A proline, paired with a second proline in an exposed loop, marks the binding site on this actinomycete methylated-DNA--protein-cysteine methyltransferase, a DNA repair enzyme. Leucines and glycines surround the pair, and a neighbouring loop carries a glutamate. The binder is an 86-residue helical miniprotein. Its complexes with the target are modelled, and every binding outcome is a prediction drawn from those models rather than a measurement.

The target sequence is: MTATTLNSPVGPLRVRAGARGVQEIAFATWPIGPAPDTEIDTDVTALAVRQLTEYFEHRRTEFDLPIDWSAITGFRAEVLRALHETVPFGETTTYGGLAQLCGRPDAVRVVGTIMGSNPVPIVVPCHRVLASNGMGGFGPGLEAKRRLLVLEGVLPPGLDDLDLL

The starting binder is: PSEMVQKLIRLLEYFQDLAPAFLEKRKIQFLEAYEARRKKGFSEKALEDFRQKYLKQREINIAEFEETIEQARQLIAEQIERDKNQ

A model of the two together, with the target as the first chain:
């Protein structure tokens, strides 16, 4: 067993962490990522699964988890750290706003690419990053993005969202 | 009215009650976040951009609730018609 699977309102999630922190949160239909540099830490992985469970059950709005940033460098790290630090549960930003925050207001498309390559979605909240004219993108699909935003009270629930309430 | 119609009416009423509560909670959250930013010394432009983002999202949220309420009304009307055919 190389990772732990969590059922969620946005589908099954694979969760993997090492001693330095959470390394990957992936939708279960995605390919398994490269082997980590370090062994899986079963305690850190279990902590991440517990906090994600609490989040989906409306018992947690902030994660208290170490994140393994060691494979994330350069502007990509700067953007993902800024997102993690500045956009809390129930708030959103835009690709342009995040680019501007990181001192590169012209790098809007690069920020979008970075969001699509986020190894730790939900905990590093790329679903909270919107286009100026709509939802923008999200790797597992726009329906998953919408449901996370409904869960966080950003978007109103519809008839199909009663399980999130 | 049939049991299904009664369930759909309760669903309609749920969303009618939820909409003002949701909008009020979002307003309170916005006011708290706005004041926190102001105290941290965010620029007048940043504060106004934050306010405009909230106001735009509020309009979207109102329209979403109106659509959901209308969908629930349509389900009720369709179920009433279906019950006449049984």
């Amino acid at each position: 067993m190389t990772a732990t699977t969590l059922n969620s309102p946005v589908g099954p999630l694979r969760v993997r962490a090492g001693a330095r922190g959470v390394q990957e949160i992936a939708f279960a239909t995605w390919p398994i990522g490269p082997a980590p540099d370090t062994e899986i830490d079963t305690d850190v992985t279990a902590l991440a699964v517990r906090q994600l469970t609490e989040y989906f059950e409306h018992r947690r709005t902030e994660f208290d988890l170490p994140i393994d940033w060691s494979a994330i460098t350069g502007f990509r790290a700067e953007v993902l750290r800024a997102l993690h630090e500045t956009v809390p549960f129930g708030e959103t930003t835009t690709y342009g706003g995040l680019a501007q925050l990181c001192g590169r207001p012209d790098a809007v498309r690069v920020v979008g690419t970075i969001m699509g390559s986020n190894p730790v979605p939900i905990v590093v909240p790329c679903h909270r990053v919107l286009a100026s004219n709509g939802m923008g993108g999200f790797g597992p699909g726009l329906e998953a993005k919408r449901r996370l935003l409904v869960l966080e009270g950003v978007l109103p629930p519809g008839l199909d969202d009663l399980d999130l309430l | 009215p049939s049991e299904m119609v009664q369930k759909l009416i309760r669903l309609l009423e749920y969303f009618q009650d939820l909409a003002p509560a949701f909008l009020e909670k979002r307003k309170i959250q916005f006011l708290e976040a706005y004041e926190a930013r102001r105290k941290k010394g965010f620029s007048e432009k940043a504060l106004e951009d934050f306010r405009q983002k909230y106001l735009k999202q509020r309009e979207i949220n109102i329209a979403e609730f109106e659509e959901t309420i209308e969908q629930a009304r349509q389900l009720i009307a369709e179920q009433i018609e279906r019950d006449k055919n049984q």

At the outset, binder helix 1 lays L11, Y14, F15, L18 and F22 along the target's C-terminal stretch, from G153 to L165, while its R26 hydrogen bonds to the backbone of target G90 and G153. From helix 2, N61, E64 and F65 gather around the first proline, P156, and T68 rests on target G158 and L159. Each candidate is compared with the parent sequence, meaning the best design up to that point.

The first candidate combines Y14->H, L18->I, F22->Y and R26->K, and the predicted call is much weaker binding. In the parent these helix 1 positions touch target L165, P157, the G153 to P156 segment and G90. The edited binder has no reliable placement on the target, so the loss cannot be traced to any one edit. The parent is kept.

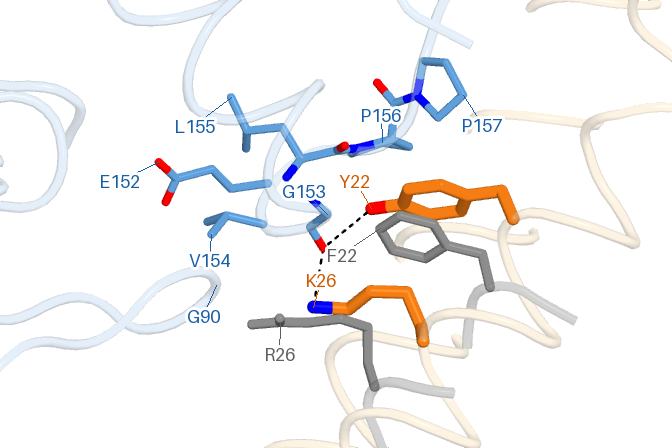
F22->Y and R26->K are shown near target G90 and E152 to P157, with old side chains in gray, new ones in orange and target residues in blue. Throughout, dashed lines are the polar contacts of just the one model drawn; some don't hold up in repeat predictions, and the text doesn't count them.

The variant with Y14->F and Q29->E is predicted to engage the target more strongly than the parent does. Binder F14 lies against target L165, as the tyrosine did, and a ring without a hydroxyl may suit that nonpolar neighbour better. Position 29, further along helix 1, makes no lasting contact in either form, and binder R26 stops packing on target V154. The two edits cannot be separated, and both are carried forward.

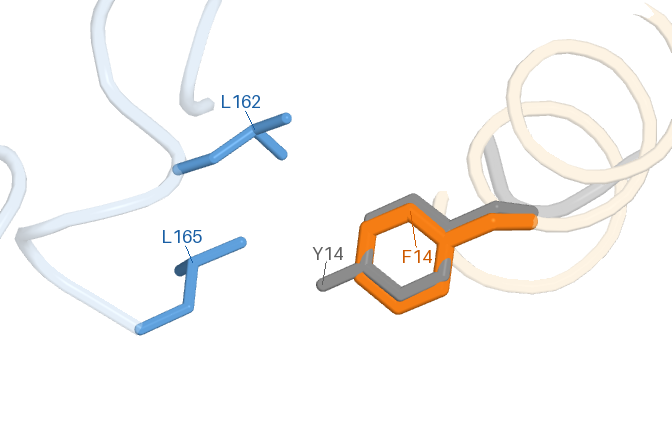
Y14->F is shown beside target L162 and L165.

If the binder is edited by A33->R, it is expected to bind more strongly. The helix 1 alanine had no steady partner, whereas the arginine packs against target E91, forms a salt bridge with it and hydrogen bonds to the backbone of F89 and G90. A long, positive side chain suits a loop offering both a carboxylate and backbone carbonyls. Binder R37, a turn away, now pairs with E91 too, while F22 gains contact with target P157 and R26 with G153. The edit joins the parent sequence.

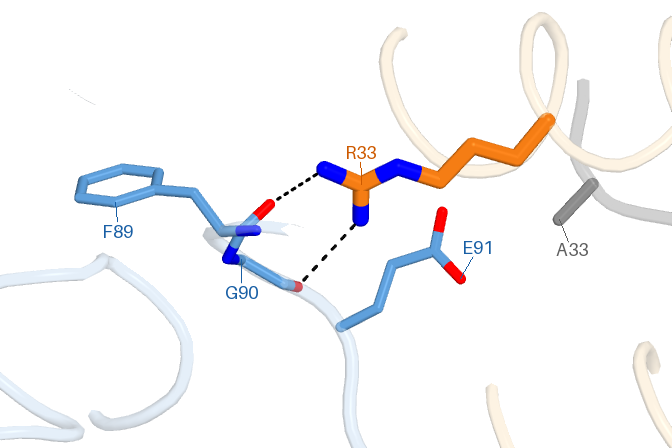
A33->R is shown with target F89, G90 and E91.

Next F22->N is examined, and modelled binding is greatly diminished. The phenylalanine covered target G153, L155, P156 and P157. The asparagine holds none of them, and the binder settles in a different orientation. A small polar amide probably cannot replace the broad face that a ring presents to prolines and backbone. F22 is retained.

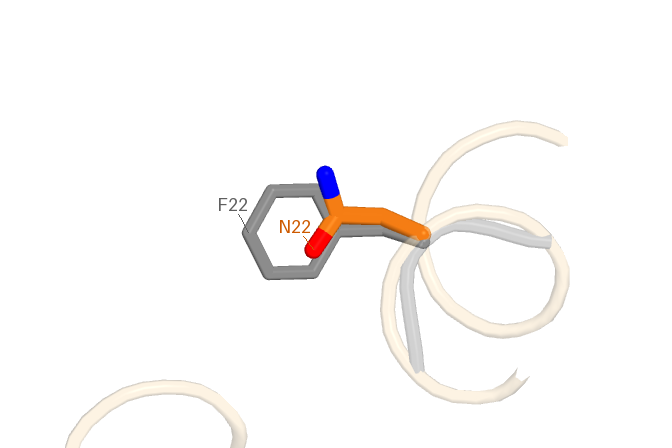
F22->N is shown with the old binder laid onto the new pose, and no target residue is near enough to draw.

The pairing of F22->Y with I69->F seems, in the models, to matter little for binding. Tyrosine preserves the ring's packing and adds hydrogen bonds to the backbone of target G153 and L155, while position 69 on helix 2 has no steady contact before or after. Elsewhere, binder R26 loses its hydrogen bond to target G90, K53 its packing on T92, and F65 its packing on P157. Gains and losses may cancel, and neither edit is kept.

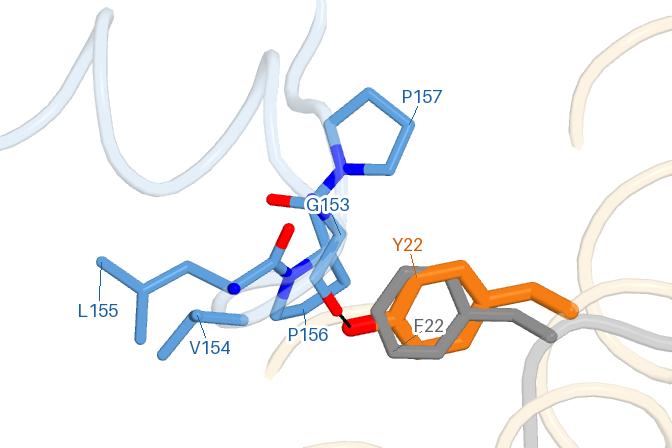
F22->Y is shown against target G153 to P157.

For A72->M, the predicted call is reduced binding. This helix 2 alanine only grazes target L159. Methionine packs against it, but binder L11 loses its own contact with that leucine. The longer side chain may therefore displace an existing partner rather than enlarge the interface, and the parent stands.

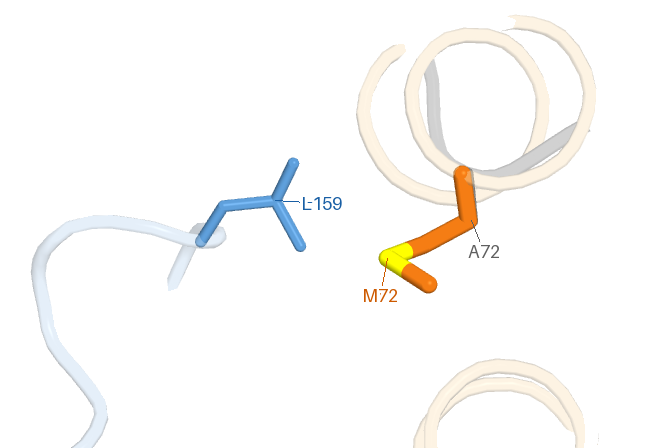
A72->M is shown next to target L159.

The F22->L variant is predicted to engage the target far less strongly than the parent. The ring's contacts from target G153 to P157 give way to a complex with no dependable arrangement. Leucine is hydrophobic, so this result, taken with the asparagine, suggests that the position needs the size and flatness of an aromatic ring. The edit is dropped.

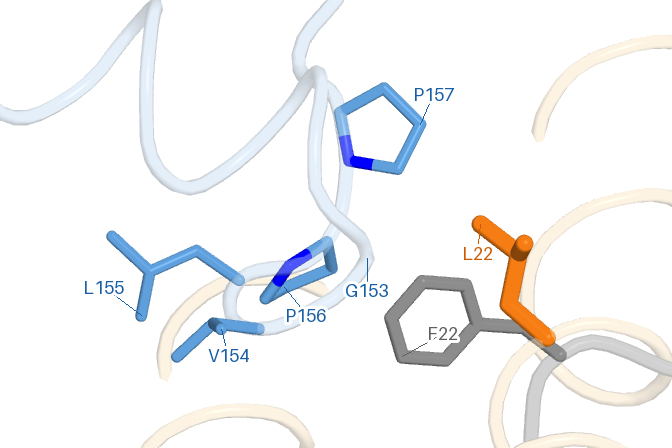
F22->L is shown with target G153 to P157.

Edited by R37->Q, the binder is expected to bind less strongly. The helix 1 arginine formed a salt bridge with target E91, whereas the shorter, neutral glutamine finds no steady partner. Binder R26 also stops packing on target G153. Charge pairing with E91 appears to be valuable even with R33 present, and R37 stays.

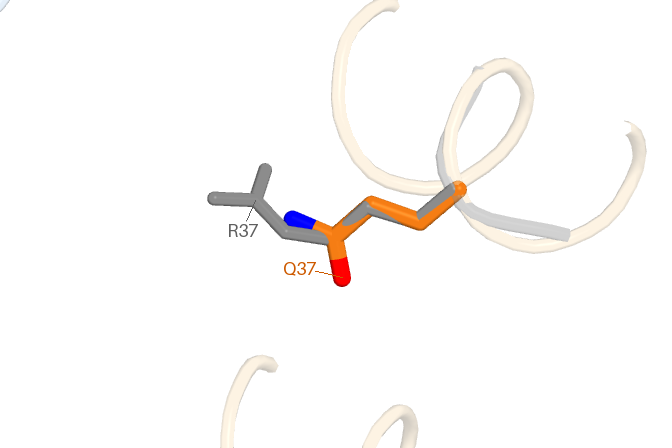
R37->Q is shown with the old binder laid onto the new pose, with no target residue close enough to appear.

When T68->I is examined, computed binding is sharply diminished. Isoleucine on helix 2 touches target G158 and L159 just as threonine did, but binder F22 and F65 both lose contact with target P157. One reading is that the larger side chain, set against a glycine, pushes the loop away from those rings. The parent keeps its threonine.

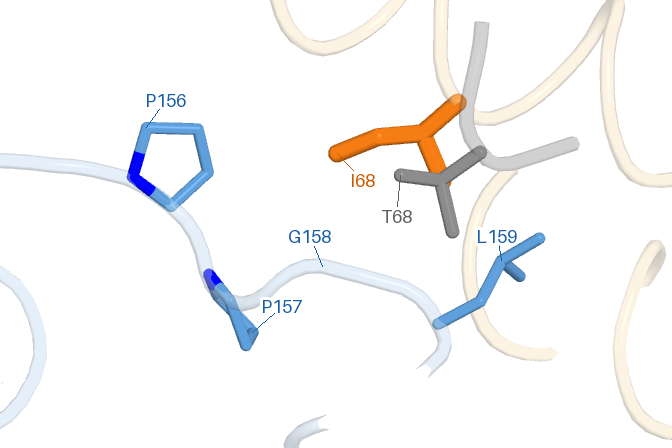
T68->I is shown beside target P156 to L159.

Together, F14->K and F15->I seem to hurt predicted binding severely. On helix 1, F14 by now lies against both target L162 and L165, whereas lysine only brushes L162. F15 spanned target P157, G158, L159 and L162, and isoleucine reaches L162 alone. Binder F22 also loses P157, and K53 a hydrogen bond to target T92. Stripping the aromatic cover from this nonpolar patch is the likely cause, though each edit's share is unknown. Neither is adopted.

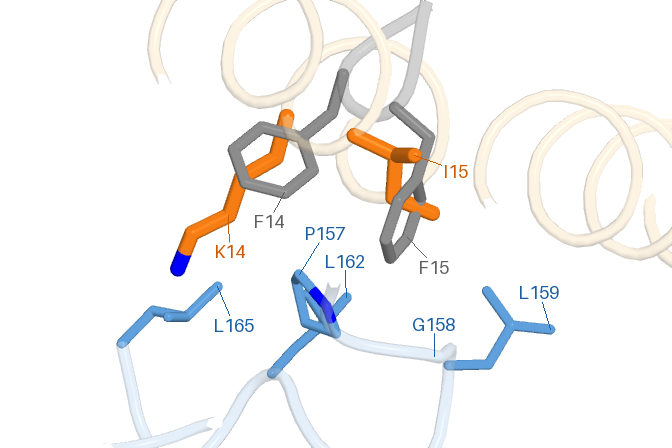
F14->K and F15->I are shown with target P157, G158, L159, L162 and L165.

For L18->F with F22->Y, the predicted call is weaker binding. Binder F18 keeps the leucine's contact with target P157 and also reaches L165. Y22 hydrogen bonds to the backbone of target G153 and L155, but no longer packs on L155 or P157. Since tyrosine was tolerated alongside I69->F, crowding between rings one helical turn apart is a plausible explanation. The parent is unchanged.

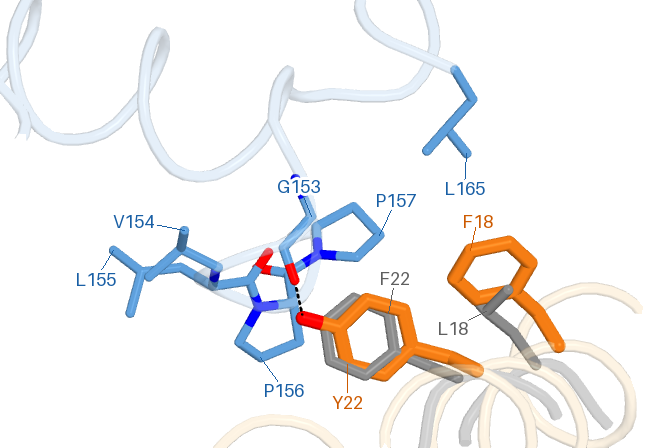
L18->F and F22->Y are shown with target G153 to P157 and L165.

The variant carrying Q71->K and A72->I is modelled as engaging the target less strongly than the parent. Both helix 2 residues originally skim target L159; the lysine loses that touch, while the isoleucine packs against it. Meanwhile binder F14 loses target L162, T68 loses G158, and K53 loses a hydrogen bond to T92. These scattered changes do not single out either edit, and both are discarded.

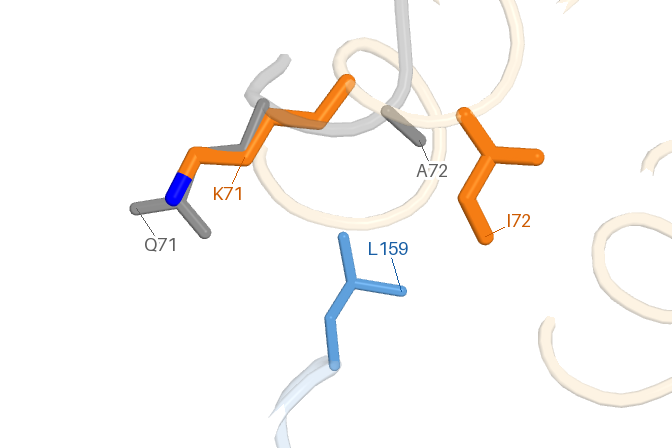
Q71->K and A72->I are shown near target L159.

With F22->Y, E24->K, A63->K and E64->L, the binder is expected to bind more strongly. Y22 packs on target G153, L155 and P156, though not P157, and hydrogen bonds to the backbone of G153 and V154. On helix 2, L64 takes over the glutamate's contact with target P156, offering a better chemical match to a nonpolar proline. Binder N61 gains a hydrogen bond to the backbone of target V154, while F65 loses P157. Neither new lysine has a steady target contact. No edit is isolated, and all four enter the parent sequence.

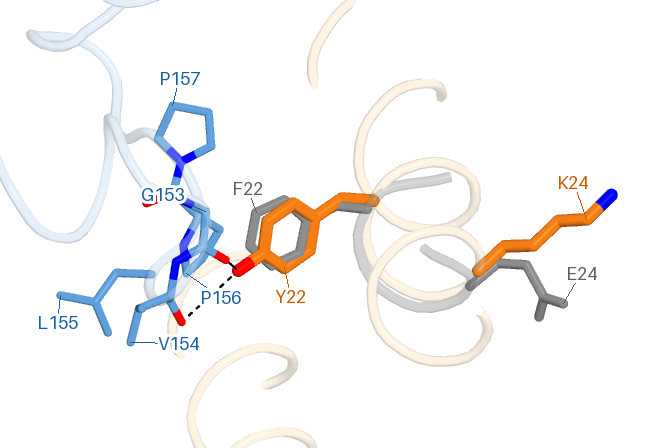
F22->Y and E24->K are shown with target G153 to P157.

Here R82->K is examined, and predicted binding is essentially unaffected. The position lies near the end of helix 2, where neither side chain has a lasting contact with the target and the charge is conserved. The parent retains R82.

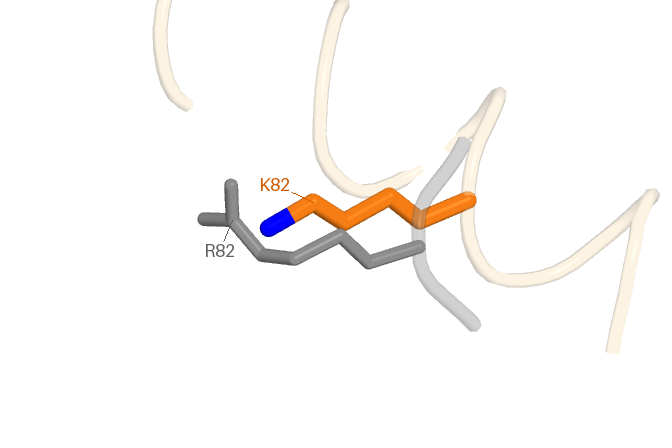
R82->K is shown, with no target residue near enough to be drawn.

On its own, A72->I seems to make little difference to modelled binding. Isoleucine again turns a glancing contact with target L159 into packing, while binder F15 loses target P157. This hints that Q71->K contributed to the earlier decline, although the parent has changed since then. Extra bulk at position 72 has brought no predicted gain in any form tried, and the alanine remains.

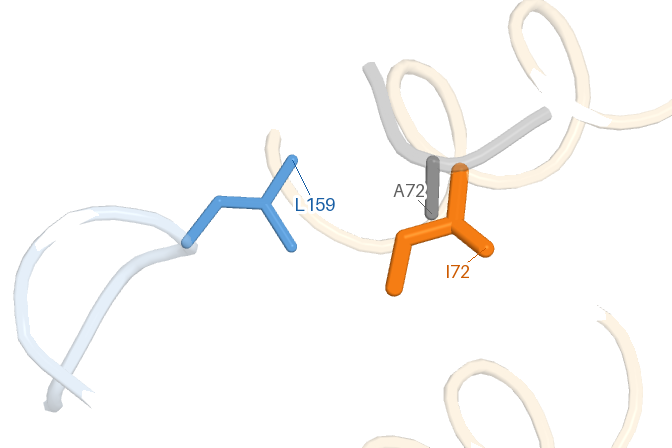
A72->I is shown beside target L159.

The best design overall thus carries Y14->F, F22->Y, E24->K, Q29->E, A33->R, A63->K and E64->L. It is predicted to bind far better than the starting binder, and its interface is modelled with confidence.

Its sequence is: PSEMVQKLIRLLEFFQDLAPAYLKKRKIEFLERYEARRKKGFSEKALEDFRQKYLKQREINIKLFEETIEQARQLIAEQIERDKNQ

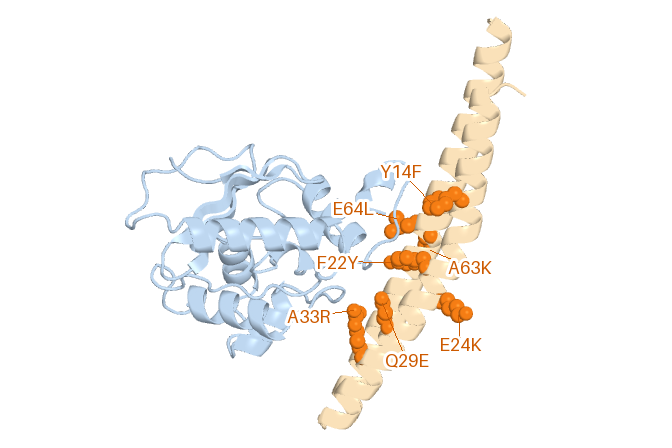
The final complex is shown with the target in pale blue, the binder in pale orange and the side chains that differ from the start as orange spheres.

For this target, the predictions favor a nonpolar binder face along the proline and leucine stretch, with positive charge at the adjacent loop. Binder position 22 needs an aromatic ring, phenylalanine or tyrosine, over target G153 to P156. Phenylalanines at 14 and 15, supported by L11 and L18, cover target P157 to L165, while N61, L64 and F65 enclose P156. Arginines at 33 and 37 pair with target E91, and the best design also keeps R26 bonded to the backbone of G90 and G153, and K53 to T92.

The predictions argue against leucine or asparagine at binder position 22, removing the rings at 14 and 15 together, or neutralizing position 37. They also favor modest side chains near target P157 to L159: threonine rather than isoleucine at 68, alanine rather than methionine at 72, and probably leucine at 18. A new contact in this region tends to cost an existing one.